Interviewer: The target is an antitoxin SocA-like Panacea domain-containing protein from Lactobacillaceae, possibly a single domain of it: MTMFDAKQIANWFLAKHKAMMIEDDAIDPMTQMKLHKLLYYAQGVYLAVSDDRLFSNDILHWDHGPVVEEVFQEYKGRKSIDDDITEHQLSDFRTVNSDEMVNSVLEAVYDKYAEYSGSQLRNMTHSERPWMETKHNEVIPVELIRDYFKSEVVE

The starting design is a 64-residue minibinder: RRTAAAPGLTEAQRQYLEQYVEDQRAKPSDFERIRQLSEANAEEIGYEKAAEYLDFLQQFLDSR

A model of the two together, with the target as the first chain:
């Protein structure tokens, strides 16, 4: 499988989250802050297991944690993303799911982290080396992300 | 007249998402899936990476 665009992975999380909301109406809509943190964790876990990037887009150090600028621009001004999933977003969900390794990583990241609020995830990222060791508005180096996630999960 | 109503999920879209969730519950373990992918790439590096992948994902899911 080829490296994805971050918007495709964002659409995966949005579709997955909508599916969970269908199953349980107590689940709140996705927030933009949470979406960015899920993208960060997805890239980090995938880098750690595969040594390849999940998506080609840079992750930047912003005050509220790691952010993918292209996804931010898509949802600029939105705190909550409660729209129904478009057919294009569902097409991305199917395309991403066709890669079993990627699907396994995304499901694990969602399962582990989606229970946290966006604010909780932001606070977690503020204590992690990739964000802490990168200056404001600079690109968080891919190797720094990979090395951090390898070291934090290694048995 | 309601011309700005957000599109809802079609019945087909809802059924697809519901089926996806059910299929995920029934899927073989990550180990079985990774093993199948490793057999498609039966080189020493492929098997070693698959084992590292399994170990990492298991540790990741167990860590909290």
């Amino acid at each position: 499988m080829t490296m994805f665009d971050a918007k495709q992975i964002a659409n995966w999380f949005l579709a997955k989250h909508k599916a969970m909301m269908i199953e349980d109406d107590a689940i709140d809509p996705m927030t933009q802050m949470k979406l960015h943190k899920l993208l960060y964790y997805a890239q980090g876990v995938y880098l750690a297991v595969s040594d390849d990037r999940l998506f080609s887009n840079d992750i930047l150090h912003w005050d509220h944690g790691p952010v993918v600028e292209e996804v931010f621009q898509e949802y600029k001004g939105r705190k909550s993303i409660d729209d129904d999933i478009t057919e294009h977003q569902l097409s991305d969900f199917r395309t991403v799911n066709s890669d079993e390794m990627v699907n396994s990583v995304l499901e694990a990241v969602y399962d582990k982290y989606a229970e946290y609020s966006g604010s909780q995830l932001r606070n977690m990222t503020h204590s992690e080396r990739p964000w802490m060791e990168t200056k404001h508005n600079e690109v968080i180096p891919v190797e720094l992300i990979r090395d951090y996630f390898k070291s934090e999960v290694v048995e | 007249r309601r011309t700005a109503a957000a599109p809802g999920l079609t019945e087909a879209q809802r059924q697809y998402l519901e089926q996806y969730v059910e299929d995920q519950r029934a899927k073989p373990s990550d180990f079985e899936r990774i093993r199948q992918l490793s057999e498609a790439n039966a080189e020493e590096i492929g098997y070693e990476k698959a084992a590292e992948y399994l170990d990492f994902l298991q540790q990741f899911l167990d860590s909290r």

Where does it sit?

Designer: On a mostly helical surface. The binder's first helix lies against target I22, L90 and F93, its second meets target M101 and S104, and its third runs from target V49 to K112. These structures are computed rather than measured, so every effect on binding is a prediction.

Interviewer: How would you characterise L to N at position 37 of the binder?

Designer: Predicted binding is greatly impaired. This second-helix leucine rests against target E100 and M101, and with asparagine no reliable bound arrangement emerges. The starting design seems to depend on that nonpolar contact, and it remains the current lead.

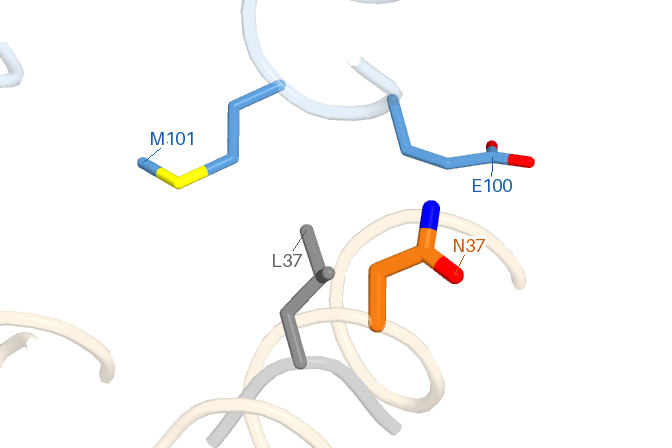
L to N at position 37 is overlaid on the earlier pose, with the old side chain gray, the new one orange, and target E100 and M101 blue. In every panel, a dashed line is a polar contact in that particular model; the description keeps to bonds found in a majority of the models.

Interviewer: Would L to V at position 61 mature affinity?

Designer: No, it erodes predicted affinity. The third-helix leucine reaches target A108, whereas valine, probably too short, finds no lasting partner. Binder Y53 also shifts from target M101 toward S50. Leucine stays.

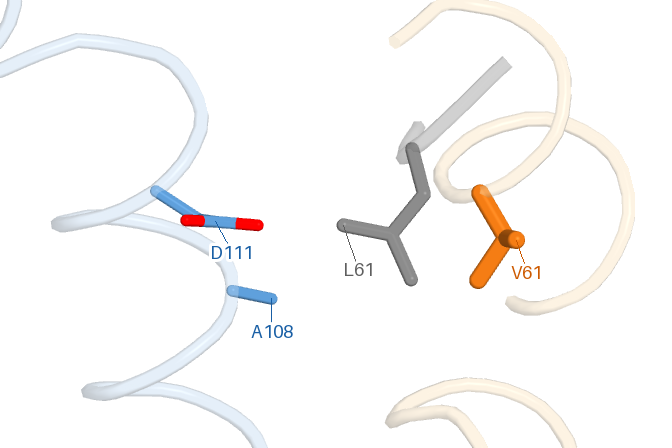
L to V at position 61 appears with target A108 and D111.

Interviewer: Would Y to N at position 20 tighten or loosen the grip?

Designer: Loosen it greatly, the prediction says. From the first helix, tyrosine lies against target F93, N97 and E107 and hydrogen-bonds to N103 and E107. The variant has no convincing placement, plausibly because asparagine lacks both the ring's surface and its reach.

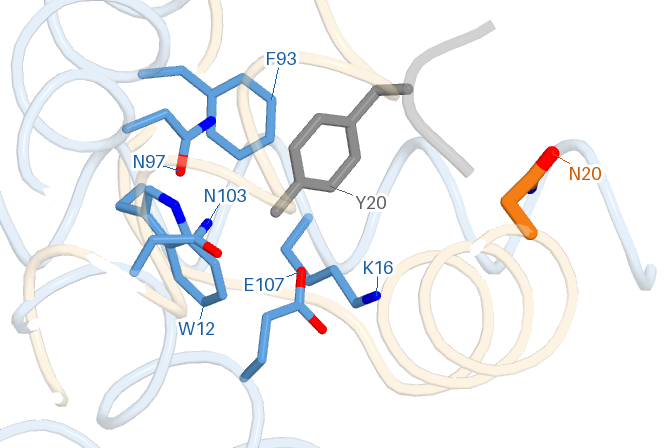
Y to N at position 20 is overlaid on the earlier pose, near target F93, N97, N103 and E107.

Interviewer: Would D to P at position 30 make the binder better?

Designer: Probably, yes, by a large predicted margin. Aspartate has no stable contact, while proline nestles against target E107 and A108. Binder F31 and I34 gain contacts too, though Y53 and F60 lose some. Proline may steady the start of the second helix while removing a negative charge near target E107. This becomes the current lead.

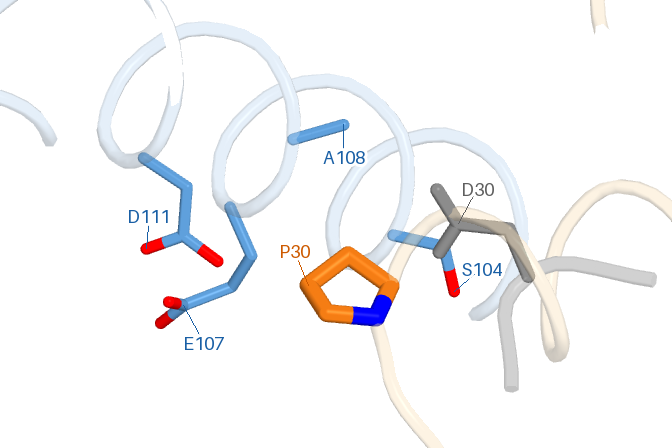
D to P at position 30 appears near target E107 and A108, with the old binder overlaid on the new pose.

Interviewer: Is I to K at position 34 enhancing, neutral or detrimental?

Designer: Strongly detrimental to predicted affinity. This second-helix isoleucine sits among target V49, M101, S104 and V105, and lysine leaves the binder without a dependable placement. Burying a charge in that largely nonpolar patch is probably costly.

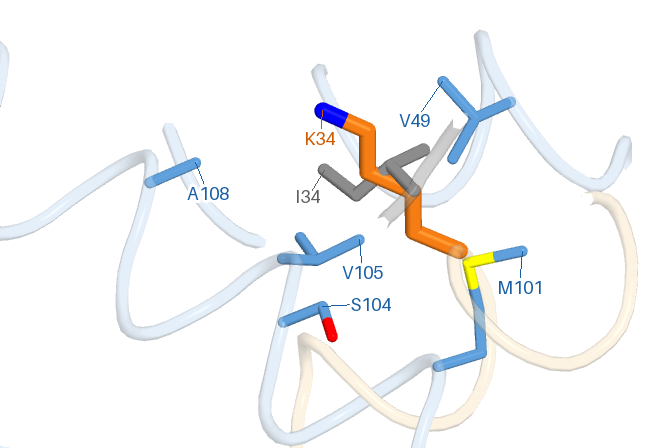
I to K at position 34 is overlaid on the earlier pose, among target V49, M101, S104 and V105.

Interviewer: What is the outcome of I to H at position 34?

Designer: Impaired binding is predicted, though less severely. Histidine keeps target V49 and M101 and hydrogen-bonds to S104, but loses V105, while binder F31 leaves target A108. The hydrogen bond apparently cannot repay a poorer nonpolar fit, so isoleucine stays.

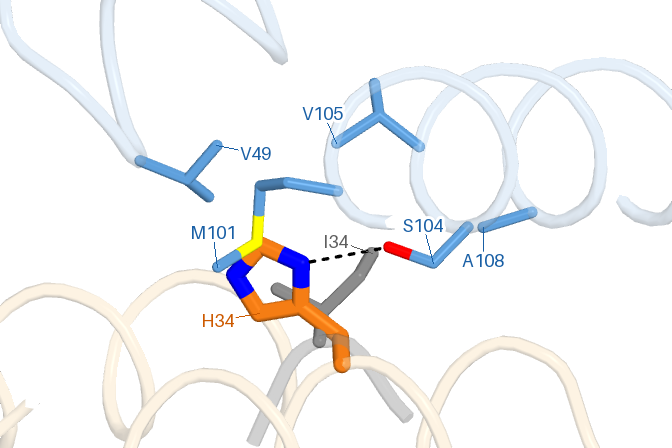
I to H at position 34 appears among target V49, M101, S104 and V105.

Interviewer: Does N in place of R at position 2 mature affinity?

Designer: No, predicted affinity stays flat. Neither residue engages the target steadily from the binder's opening loop, and the current lead stands.

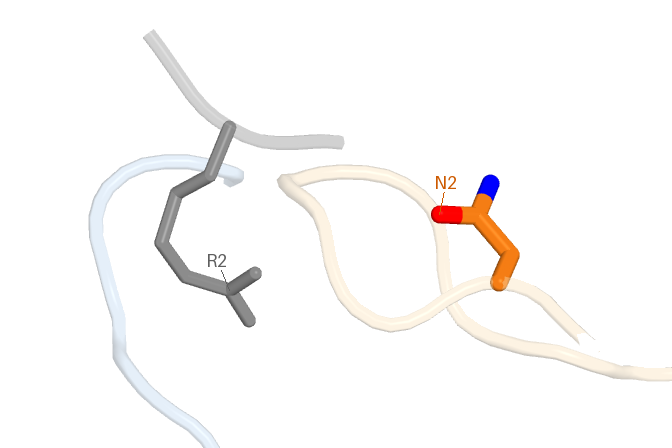
R to N at position 2 is shown with the old binder overlaid on the new pose and no target residue close enough to draw.

Interviewer: What does R to G at position 33 do to the grip?

Designer: It is expected to loosen it sharply. Arginine hydrogen-bonds to target N103 and leans on S104, while glycine only grazes E100 and S104. Binder P30 also loses target E107 and A108. Flexible and lacking a side chain, glycine may unsettle the second helix.

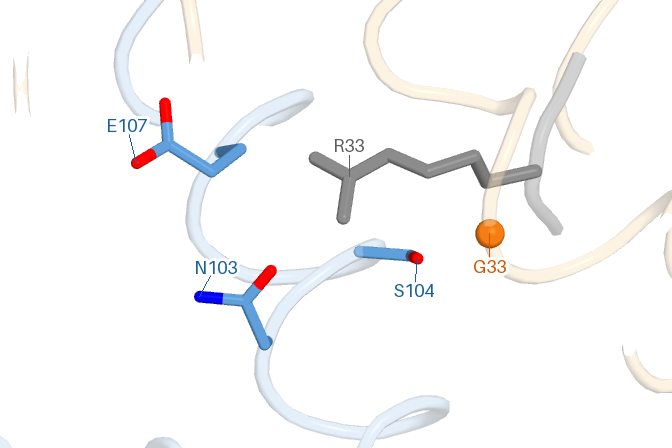
R to G at position 33 appears with target N103, S104 and E107.

Interviewer: Is the binder better with L to E at position 61?

Designer: Probably, yes; predicted binding improves. In the current lead, this leucine no longer has a steady partner. Glutamate's backbone hydrogen-bonds to target K112, which also gains contacts with binder F31 and R64 but loses binder S63. A negative charge may suit the lysine's surroundings, although no salt bridge appears. The replacement is carried forward.

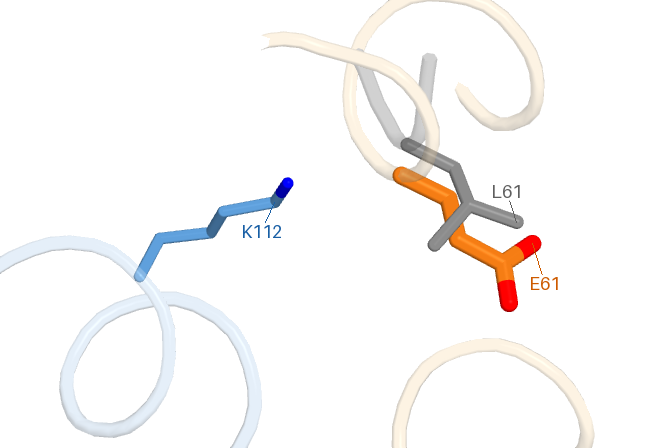
L to E at position 61 appears beside target K112.

Interviewer: How would you classify Y to E at position 16?

Designer: Neutral, by prediction. The first-helix tyrosine covers target L90, F93 and R94, while glutamate forms a salt bridge with R94, and binder L17 picks up target F93. The gains may offset the lost ring. Tyrosine stays.

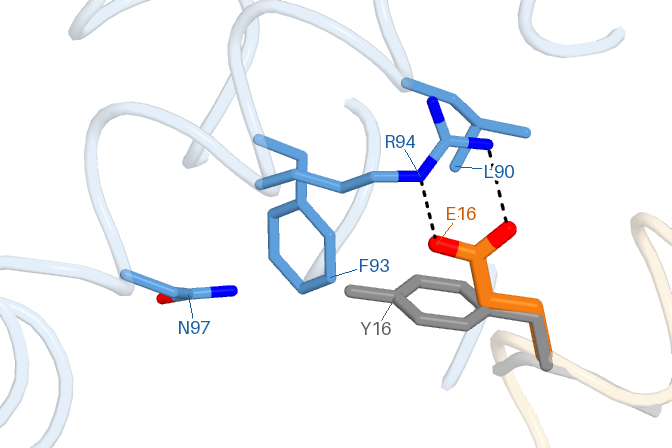
Y to E at position 16 appears with target L90, F93 and R94.

Interviewer: How does binding fare with K to V at position 49?

Designer: It is predicted to be greatly impaired. This third-helix lysine forms a salt bridge with target D51, and valine makes no lasting contact. Binder Y53 also loses its hydrogen bond to the backbone of target S50, suggesting that the charge pair helps position the helix.

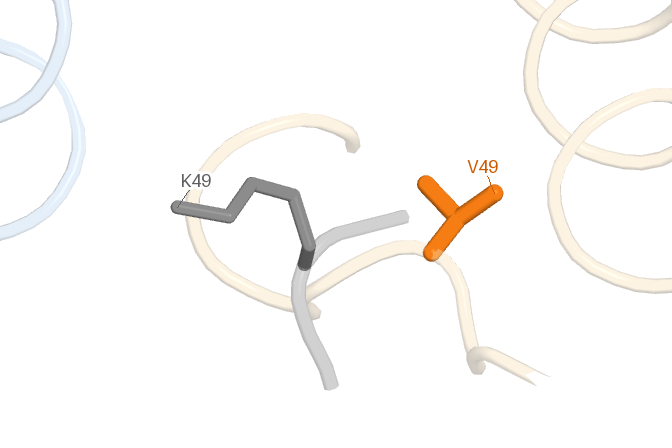
K to V at position 49 is shown with the old binder overlaid on the new pose and no target residue near enough to draw.

Interviewer: Would F to L at position 31 count as affinity maturation?

Designer: No, computed affinity stays about level. From the second helix, phenylalanine touches target A108 and K112, while leucine keeps only A108. With contacts also shifting elsewhere, a smaller nonpolar side chain seems adequate, but the current lead keeps phenylalanine.

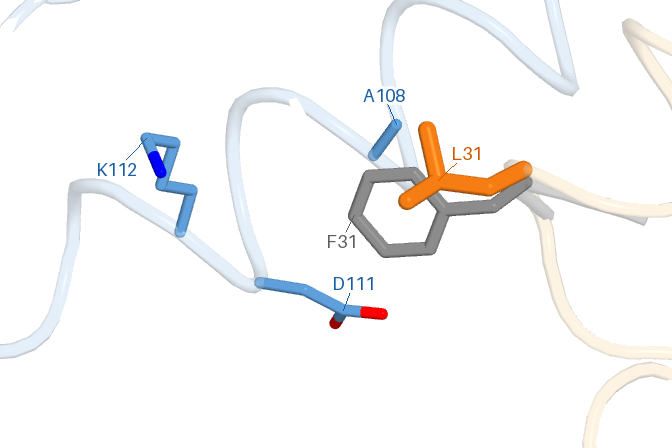
F to L at position 31 appears with target A108 and K112.

Interviewer: Would R to F at position 64 tighten or loosen the hold?

Designer: Neither, the prediction suggests. The terminal arginine hydrogen-bonds to the backbone of target D111 and K112 and pairs with E115, but sits near K112's like charge. Phenylalanine instead lies against target K112, Y113 and M124. It looks like an even trade and is not kept.

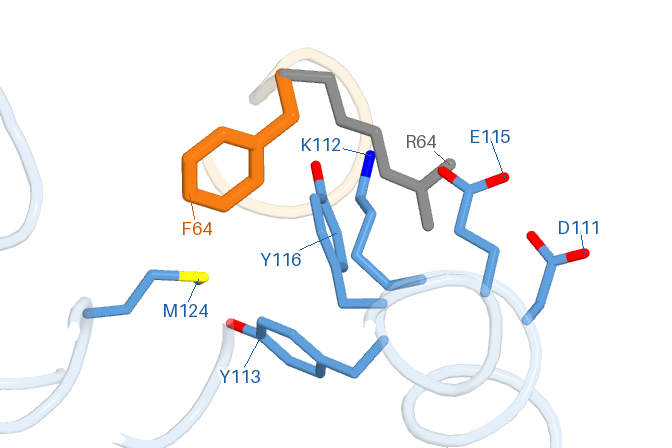
R to F at position 64 appears with target D111, K112, Y113, E115 and M124.

Interviewer: Would E to A at position 18 improve the binder?

Designer: Probably not; predicted binding looks unchanged. The first-helix glutamate rests on target I22, whereas alanine merely brushes E23. Binder R14 takes up contact with target I22, which may compensate. The current lead stands.

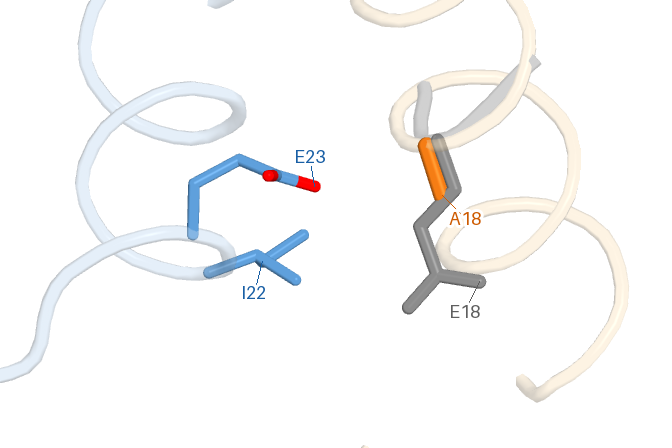
E to A at position 18 appears with target I22 and E23.

Interviewer: Is S to L at position 38 enhancing, neutral or detrimental?

Designer: Enhancing, in the prediction. Serine hardly reaches target M101 from the second helix, while leucine settles against it, a natural match for methionine's nonpolar side chain. Binder G8 also gains a backbone hydrogen bond with target I85, though binder I34 loses target V49. This becomes the current lead.

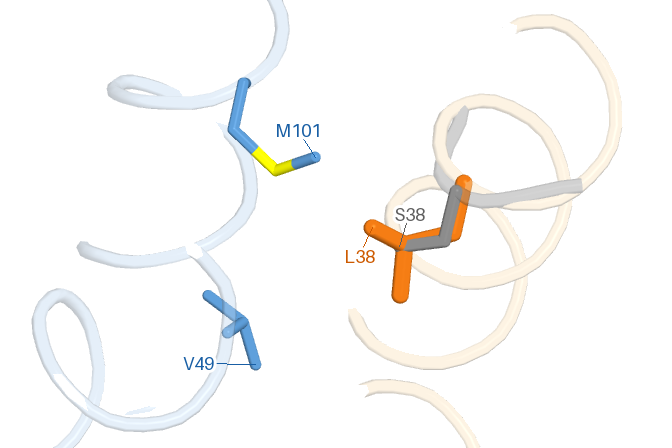
S to L at position 38 appears with target V49 and M101.

Interviewer: How would you describe the outcome of R to V at position 33?

Designer: Predicted binding is essentially unchanged. Valine gives up arginine's hydrogen bonds to target N103 and S104 but fits against E100 and S104. Set beside glycine's result, this suggests that side-chain bulk matters more here than those bonds. Arginine stays.

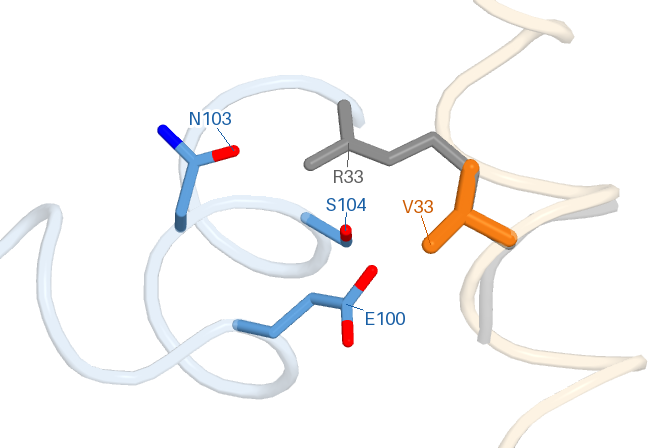
R to V at position 33 appears with target E100, N103 and S104.

Interviewer: Does R to G at position 64 mature affinity?

Designer: No, modelled affinity stays flat. Glycine loses the hydrogen bond to target K112's backbone, but also removes a positive charge near that lysine. The effects may cancel, and the current lead is retained.

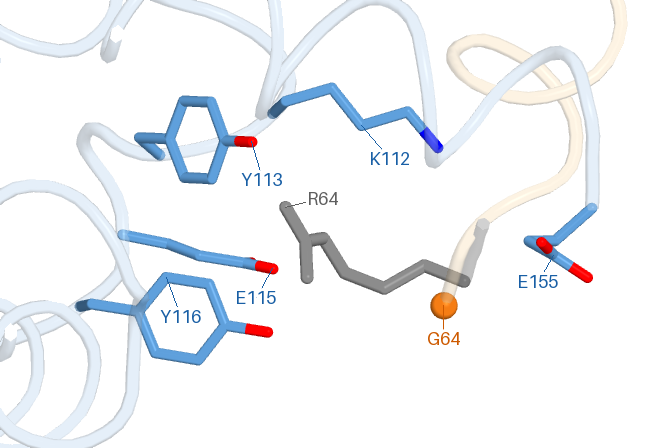
R to G at position 64 appears with target K112, Y113 and E115.

Interviewer: In the current lead, would L to N at position 37 tighten or loosen the grip?

Designer: Likely neither, by prediction. Asparagine loses target E100 but still touches M101. The same replacement is very damaging in the starting design, so the intervening replacements together may have reduced reliance on this leucine. It is retained nonetheless.

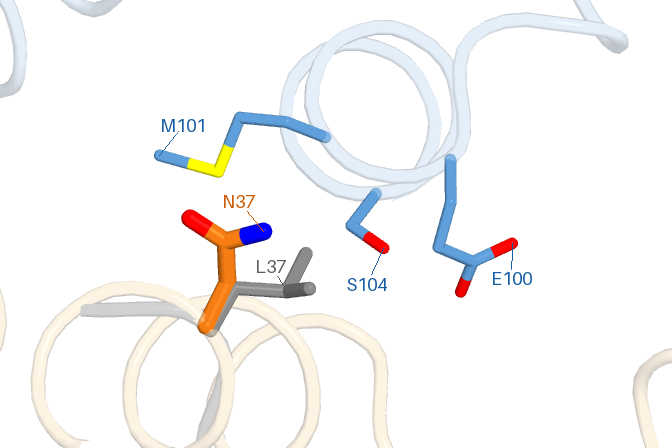
L to N at position 37 appears with target E100, M101 and S104.

Interviewer: Which design ranks best overall?

Designer: The one combining D to P at position 30, L to E at position 61 and S to L at position 38. It has a confidently modelled interface and is predicted to bind far better than the start: RRTAAAPGLTEAQRQYLEQYVEDQRAKPSPFERIRQLLEANAEEIGYEKAAEYLDFLQQFEDSR

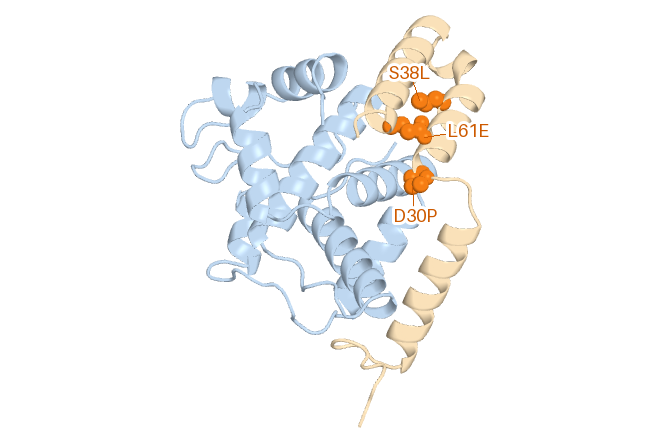
The final complex shows the target in pale blue and the binder in pale orange, with side chains that differ from the start as orange spheres.

Interviewer: What does this target want from a binder?

Designer: The predictions favor a second helix with proline at 30 against target E107 and A108, and nonpolar side chains at 34 and 38 around target M101. On the flanking helices, they favor tyrosine at 20, offering both a ring and hydrogen bonds, lysine at 49 opposite target D51, and glutamate at 61 near target K112. Leucine is the safer choice at 37.

Binder positions 2, 16, 18, 31 and 64 tolerate the replacements tried. The predictions argue against charged or polar residues at 34, glycine at 33, asparagine at 20, and valine at 49 or 61.